Researcher: The target is an antibiotic biosynthesis monooxygenase from Pseudomonadota: MTRDASYYTILVEFDLKPGCRTAFMPLMLENARSSLSDEPGCLVFDVLSRADDEERVVLYEVYRDKSAFDAHLRAPHFLSFDAAIGDYVAAKRVIELSMESPPSAVTM

The starting design is an 84-residue minibinder: PLSPEERRELAAFREEVGPRARALLERLEARIPDDYDVRRLKGALEAMEEAYEEFRAGEPEGDEKLAEAVTHASKLAREVARLE

Computed backbone of the complex, before any changes:
Amino acid sequence: MTRDASYYTILVEFDLKPGCRTAFMPLMLENARSSLSDEPGCLVFDVLSRADDEERVVLYEVYRDKSAFDAHLRAPHFLSFDAAIGDYVAAKRVIELSMESPPSAVTM
Amino acid sequence: PLSPEERRELAAFREEVGPRARALLERLEARIPDDYDVRRLKGALEAMEEAYEEFRAGEPEGDEKLAEAVTHASKLAREVARLE
């Protein structure tokens, strides 16, 4: 098993506009829940906030492969989320990661 | 539900947005196919076309789904155009 085992792994950072956490977070949590529930290829979707600034939200996402991530991007729950959050977000960054160890969150 | 006139206007709006956004997507895919926002636009356009099929078929909620999908695709295409 190699670190290049086709998993598509990303870290997403959202900088929220001031005061927008209350509106943003329910939408984010529903998107995360639906991704795990409705997408067989979504293996991990952790929603976090920075300990030093709760208006900076971090996602850790693992998909079976790049095709599974493409399916996520056309899923109804993602499109609804994406359409709804623009007014709450000051900046978004997506960082692609390489899996260097076996995914620890796979509880088969 | 939308009136017949509103449905014609929605279909016309999709006809305006679709070709422009697809042309943008094609140009960006030739340069930066793996860019997150490029792939995001692709997903939104695929969803818009699926919503259009439901709209044409008269499916329940088809009007609302298409209106949301076209509006989102239009906004996303303008946002993503910055990458040109």

Where do they meet?

Modeller: The target offers a helical surface, including K66, F69, D70, R74, L79 and D82, beside strands carrying Y8, K92 and V94. The binder faces it mainly with helix 2, helped by helix 3 and a loop. All structures and binding changes here come from a computer prediction for each variant, and none is measured.

Researcher: The first design has D34E, R39I, A44L and L76V. Originally, D34 pairs with target K66, R39 engages target K66 and D70, and A44 and L76 graze target L79 and D82, respectively. What happens?

Modeller: It comes out behind in the prediction. The binder sits differently, with L44 against target L36 and I39 just reaching target R33. Losing charge pairs while adding a greasy side chain may encourage the move.

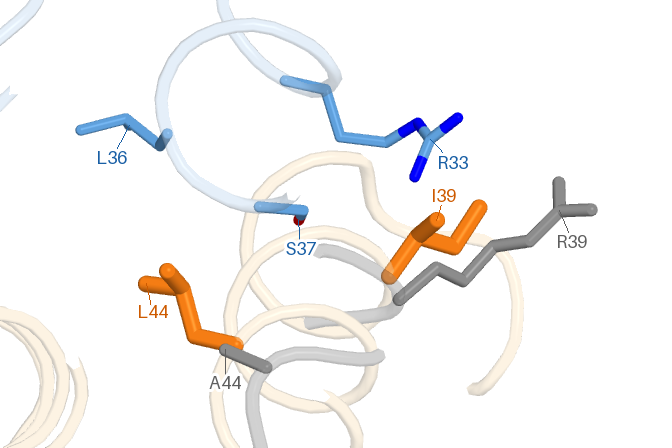
R39I and A44L near target R33, L36 and S37, with the old binder laid onto the new pose; old side chains are gray, new ones orange and target residues blue. Here and below, any dashes link polar atoms that lie close in one sampled model; a bond that most other predictions lack is treated as absent in the text.

Researcher: What about R39I with L76N, replacing the partner of target D70 and the leucine brushing target D82?

Modeller: The predicted loss is large, and no reliable placement emerges. Isoleucine cannot keep the salt bridge, and asparagine may weaken helix 3.

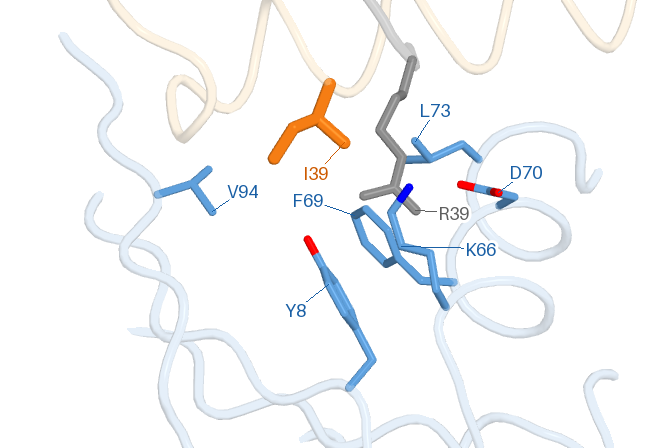
R39I beside target K66, F69 and D70.

Researcher: Binder R40 forms a salt bridge with target D82, and A47 rests against target L79. How do R40Q and A47Y fare?

Modeller: They fall far behind the start in the prediction, leaving the pose uncertain. Glutamine lacks the charge to complement target D82, and tyrosine may be too bulky.

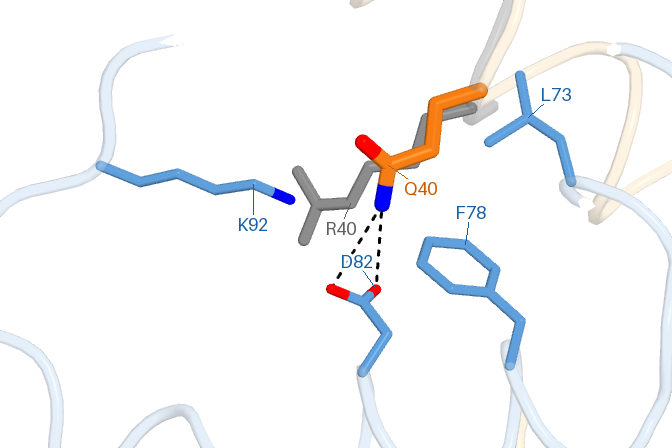
R40Q among target F78, D82 and K92.

Researcher: Next come D34N, R40Q, Y52F and H72K. D34 pairs with target K66, R40 and H72 both engage target D82, and Y52 has no steady partner.

Modeller: Together they are predicted to impair binding severely, with no dependable pose. Altering both main partners of target D82 is a plausible cause, though neither edit is isolated.

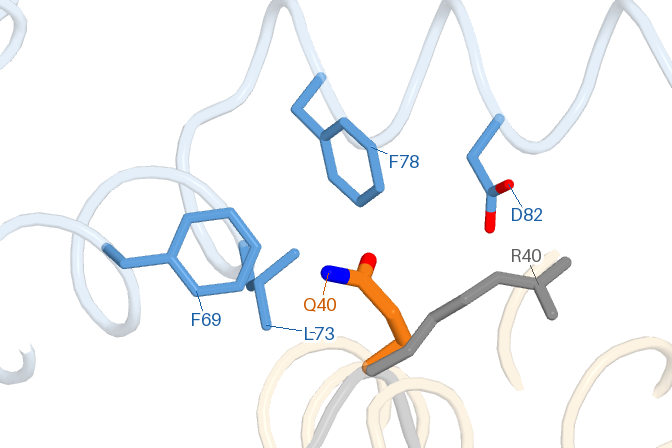
R40Q near target F78 and D82, with the variant laid onto the earlier pose.

Researcher: And Y36H, R39H, A44R and E46R? Y36 lies against target F69, K92 and V94, and A44 skims target L79. R39 and E46 pair with target D70 and R74.

Modeller: This is a large predicted loss, and the binder's position is unresolved. Two salt bridge partners are replaced, and E46R would bring a positive charge up to target R74.

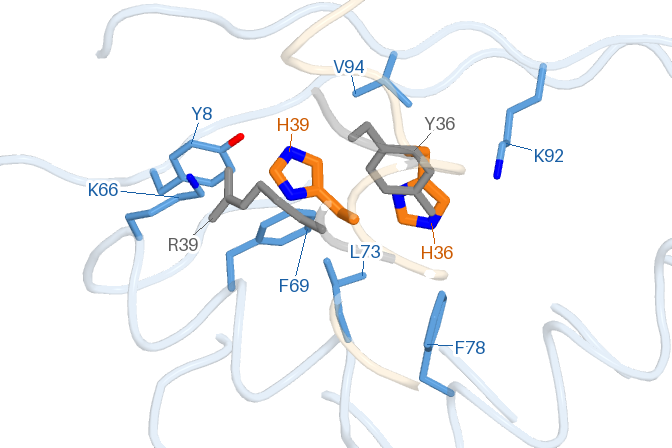
Y36H and R39H with target K66, F69, K92 and V94.

Researcher: E53R in helix 2 and A69L in helix 3 replace residues with no steady target contact. What follows?

Modeller: The design comes out ahead in the prediction and becomes the running best. Binder L69 now meets target L79, while R53 makes no steady contact. Binder R39 loses its hydrogen bond to the backbone of target K66. The new hydrophobic contact is the likelier source of the gain, although the edits arrive together.

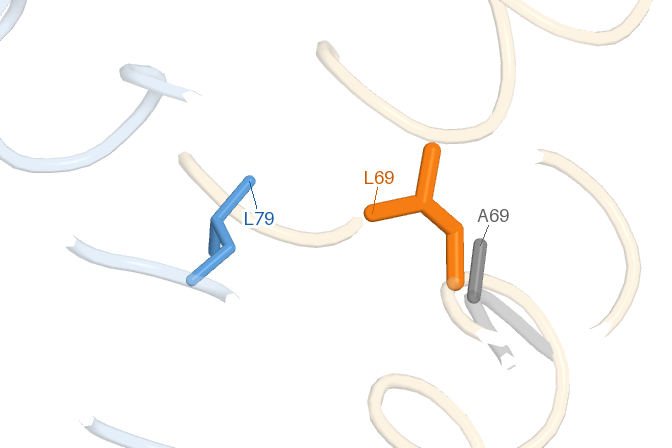
A69L beside target L79.

Researcher: From there, what do E46R and L69F do? E46 pairs with target R74, and L69 touches target L79.

Modeller: Predicted binding drops sharply, without a trustworthy pose. Arginine would turn attraction to target R74 into repulsion, and the rigid phenyl ring may fit less easily than leucine.

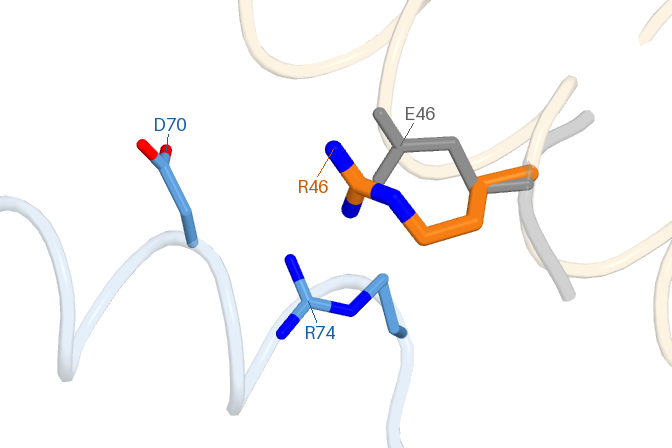
E46R near target D70 and R74, with the variant laid onto the earlier pose.

Researcher: Consider G43V and A47Y. G43 lightly touches target L73 and R74, and A47 now only grazes target R74 and L79.

Modeller: The pair lands far behind the running best in the prediction, with no clear docking arrangement. Small residues here probably let helix 2 approach closely, whereas larger ones could hold it away.

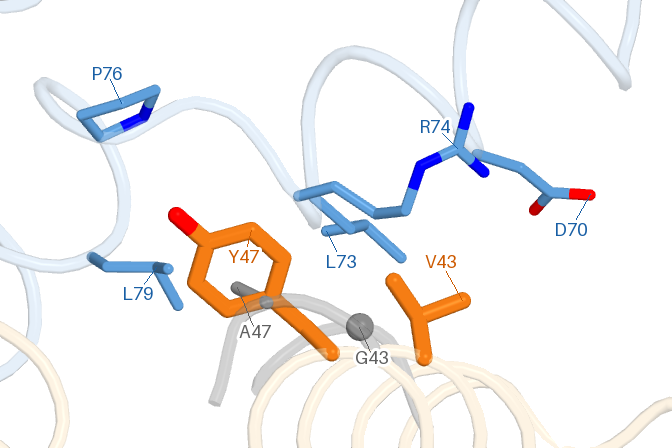
G43V and A47Y facing target L73, R74 and L79.

Researcher: What about D34Q, R39K, G43D and A44N? D34 and R39 pair with target K66 and D70, while G43 and A44 just reach target L73.

Modeller: A large loss is predicted, and the placement is unreliable. D34Q removes a charge partner, and polar groups at binder 43 and 44 may crowd the hydrophobic target L73.

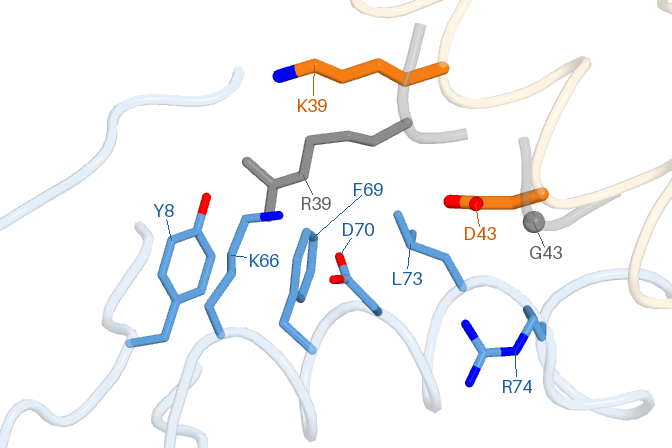
R39K and G43D near target K66, D70, L73 and R74.

Researcher: Now Y36H with E46D. Y36 contacts target F69 and V94 and hydrogen-bonds to target K92; E46 pairs with target R74.

Modeller: Predicted binding is essentially unchanged, so neither edit is kept. H36 retains target F69 and V94 and hydrogen-bonds to target Y8 instead. The shorter D46 still touches target R74 but loses the salt bridge. The edits could each be neutral, or could offset one another.

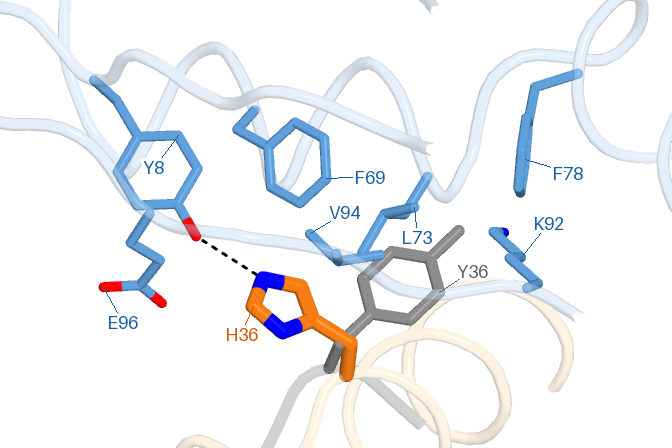
Y36H among target Y8, F69, K92 and V94.

Researcher: How about R39M and E59D? R39 pairs with target D70, hydrogen-bonds to target Y8 and lies against target K66 and F69. Loop residue E59 has no steady contact.

Modeller: They are predicted to improve binding, and both carry forward. M39 keeps the contact with target F69, while D59 stays off the interface. The salt bridges to target D70 and K66 disappear, but so does a positive charge close to that lysine. Methionine may supply arginine's flexible reach without the repulsion.

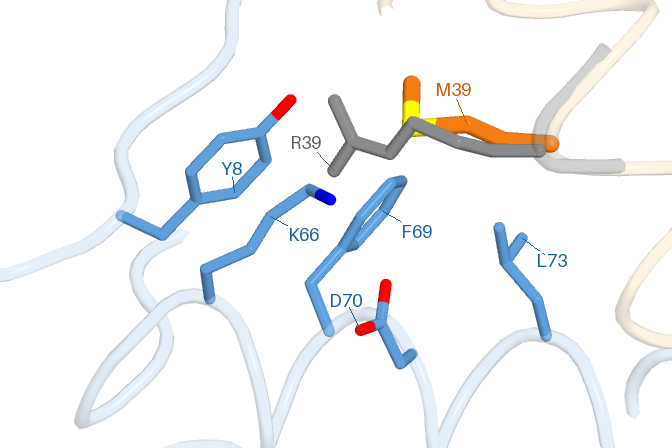
R39M beside target Y8, K66, F69 and D70.

Researcher: Then M39V and R40N, replacing the methionine on target F69 and the arginine paired with target D82?

Modeller: That design trails by a wide margin in the prediction and has no settled pose. Valine may be too short to reach the ring, and asparagine cannot form the salt bridge.

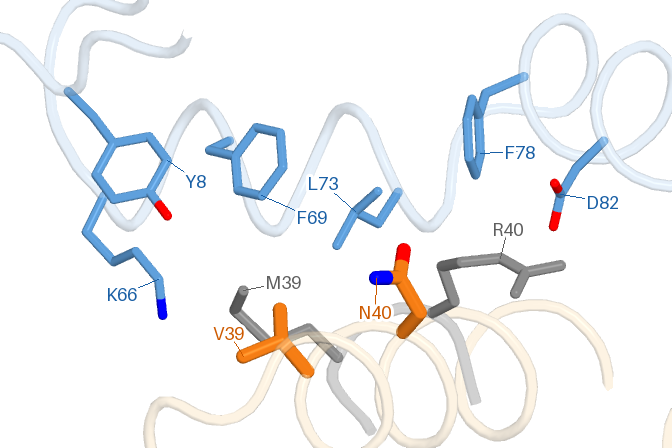
R40N and M39V near target F69 and D82, with the variant laid onto the earlier pose.

Researcher: Next are R14V and A21I in helix 1, with Y36H and K42R in helix 2. Only Y36 has steady contacts, with target F69, K92 and V94.

Modeller: This brings a predicted gain, and all four join the running best. H36 hydrogen-bonds to target Y8 and nestles against target F69, V94 and E96, while binder M39 also reaches target K66. The other edited residues make no steady contact. The smaller ring may suit the strands better, but indirect help from those edits remains possible.

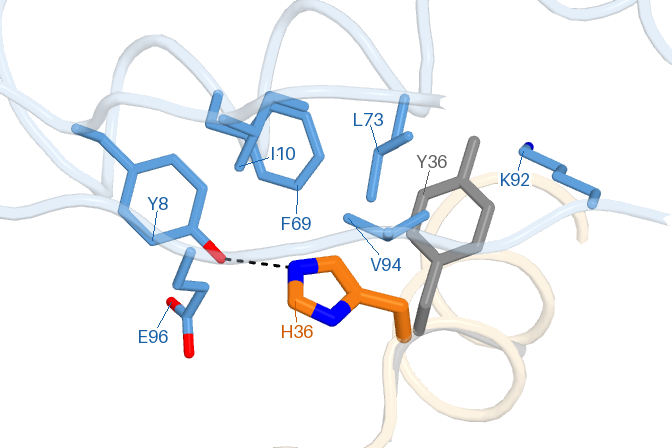
Y36H with target Y8, F69, V94 and E96.

Researcher: What of H36Y, M39R, G43A and L69A? H36 bonds to target Y8, M39 lies on target K66 and F69, G43 skims target L73 and R74, and L69 meets target L79.

Modeller: They are predicted to impair binding greatly. Y36 returns to target K92, and the salt bridges to target K66 and D70 reappear, along with the like charge near that lysine. A69 loses target L79. A43 presses against target L73 and R74, while binder E46 loses its packing there. Extra salt bridges apparently do not make up for the altered fit.

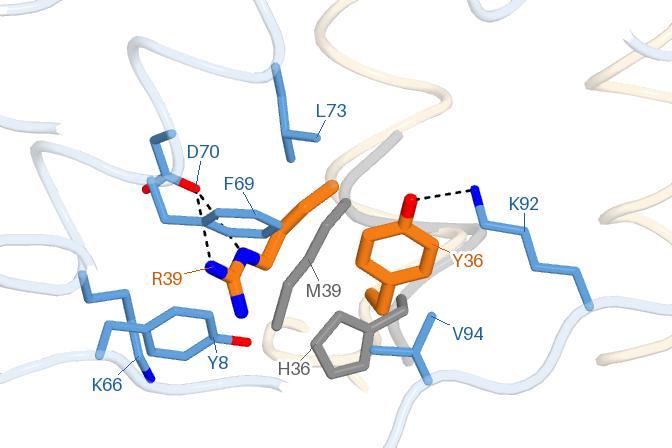
H36Y and M39R near target Y8, K66, D70 and K92.

Researcher: And H36Y, M39K, A47V and L69F? The old residues contact target Y8, F69, R74 and L79, respectively, A47 only lightly.

Modeller: The prediction puts this far behind. V47 rests against target R74 and L79, and binder F69 keeps target L79. However, Y36 trades target Y8 for K92, and K39 gives up methionine's packing while placing a positive charge near target K66. Those changes may outweigh the added contact.

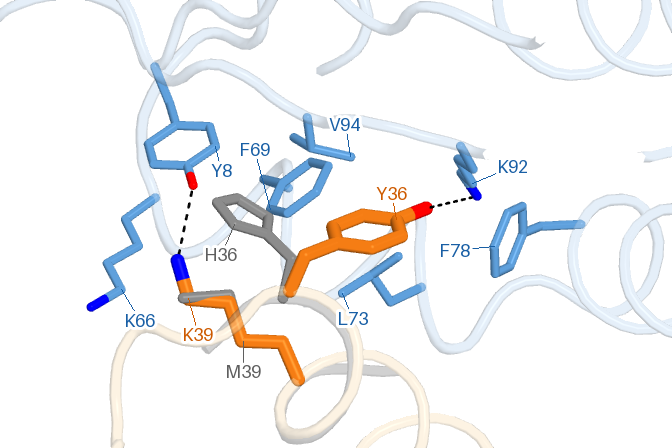
H36Y and M39K beside target Y8, K66, F69 and K92.

Researcher: H36Q and R40E replace the hydrogen bond partner of target Y8 and the charge partner of target D82. What is the result?

Modeller: A steep predicted loss, with the binder's placement in doubt. Glutamate might suit nearby target K92, but it probably repels target D82. Glutamine also lacks histidine's flat ring for packing.

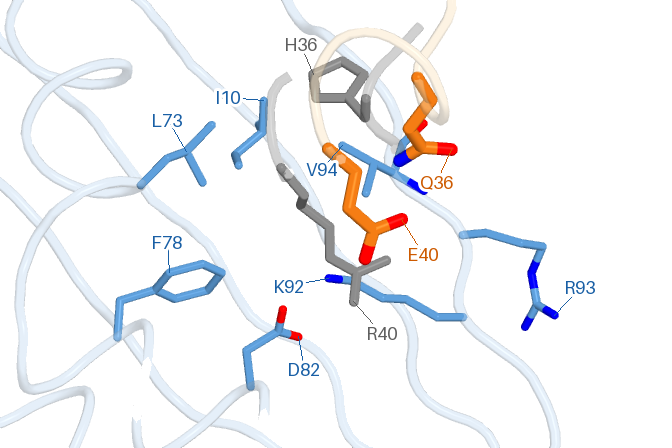
H36Q and R40E near target D82, K92 and V94, with the variant laid onto the earlier pose.

Researcher: What about P19E with H36Y? P19, in helix 1, has no steady contact; H36 touches target Y8, F69, V94 and E96.

Modeller: It comes out far behind in the prediction. Y36 bonds to target K92, and contacts shift elsewhere: binder R40 and K75 gain target F78 and the A83 backbone, but binder L69 and H72 lose target L79 and D82. The larger ring may shift how helix 3 sits, though P19E could contribute.

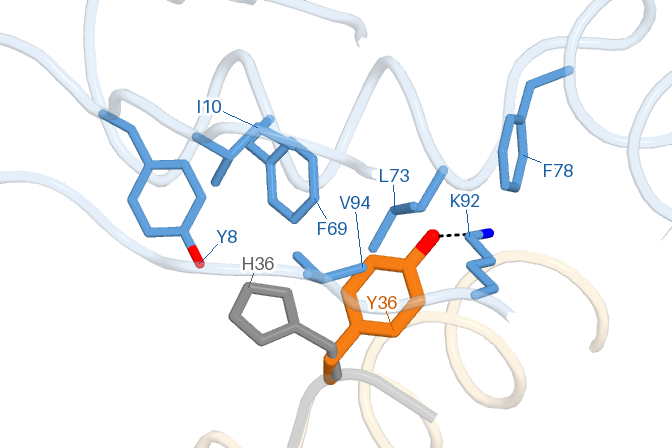
H36Y among target Y8, F69, K92 and V94.

Researcher: How do H36I and L76S fare, given that H36 bonds to target Y8 and L76 only brushes target D82?

Modeller: Predicted binding is much weaker, and no convincing pose appears. Isoleucine's side chain cannot make that hydrogen bond, and serine may destabilize helix 3.

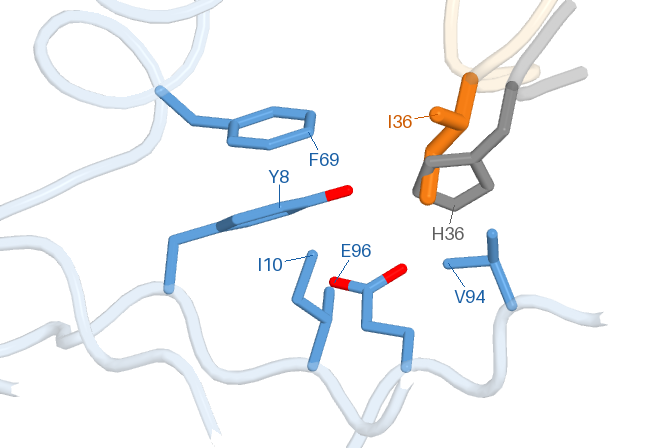
H36I beside target Y8, F69, V94 and E96.

Researcher: And R40N with E46I, replacing the salt bridge partners of target D82 and R74?

Modeller: The predicted loss is large. The binder adopts another pose, with I46 on target A83 and N40 faintly touching target L27, E30 and S80. This suggests that the two charge pairs help position helix 2.

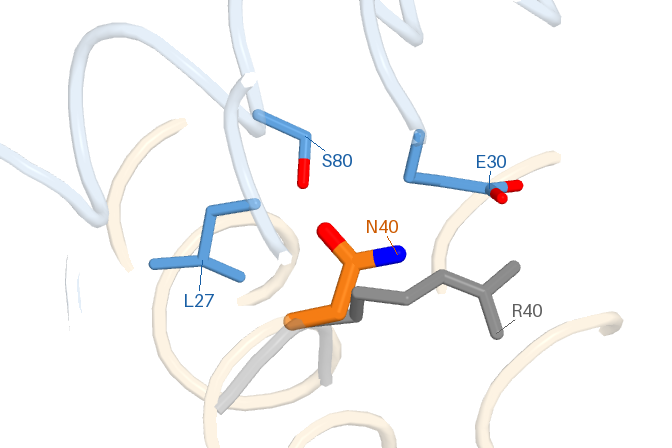
R40N near target L27, E30 and S80, with the old binder laid onto the new pose.

Researcher: Which design is best overall?

Modeller: The one carrying R14V, A21I, Y36H, R39M, K42R, E53R, E59D and A69L. It comes out far ahead of the start in the prediction, with a confidently modelled interface: PLSPEERRELAAFVEEVGPRIRALLERLEARIPDDHDVMRLRGALEAMEEAYREFRAGDPEGDEKLAELVTHASKLAREVARLE

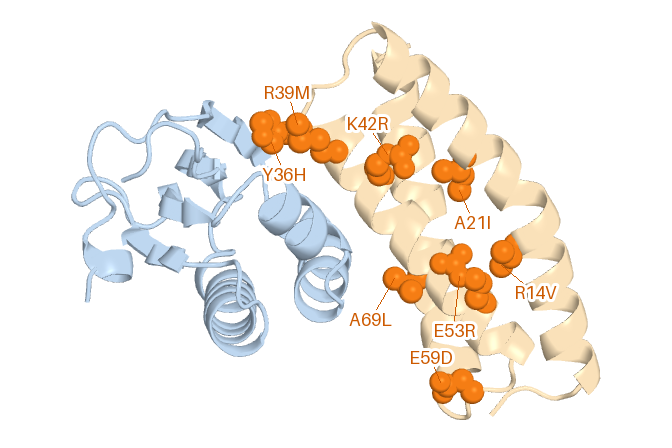
The final complex, with the target pale blue, the binder pale orange and side chains that differ from the start as orange spheres.

Researcher: What does this target want from a binder?

Modeller: The predictions favor histidine at binder 36, bonding to target Y8 and lying against target F69, V94 and E96. At 39 they favor flexible, uncharged methionine beside target K66 and F69, and at 69 a hydrophobic leucine against target L79. They also favor keeping binder R40 and H72 on target D82, and a glutamate at 46, long enough to pair with target R74.

Designs fare worse in the predictions when they remove the positive charge at binder 40, put one at 46, restore one at 39, or enlarge the small residues at 43, 44 and 47. So do those that replace H36 once it is established. Because the edits come in groups, each preference is an inference, but together they favor a close fit with a few well-placed charge pairs over simply having more salt bridges.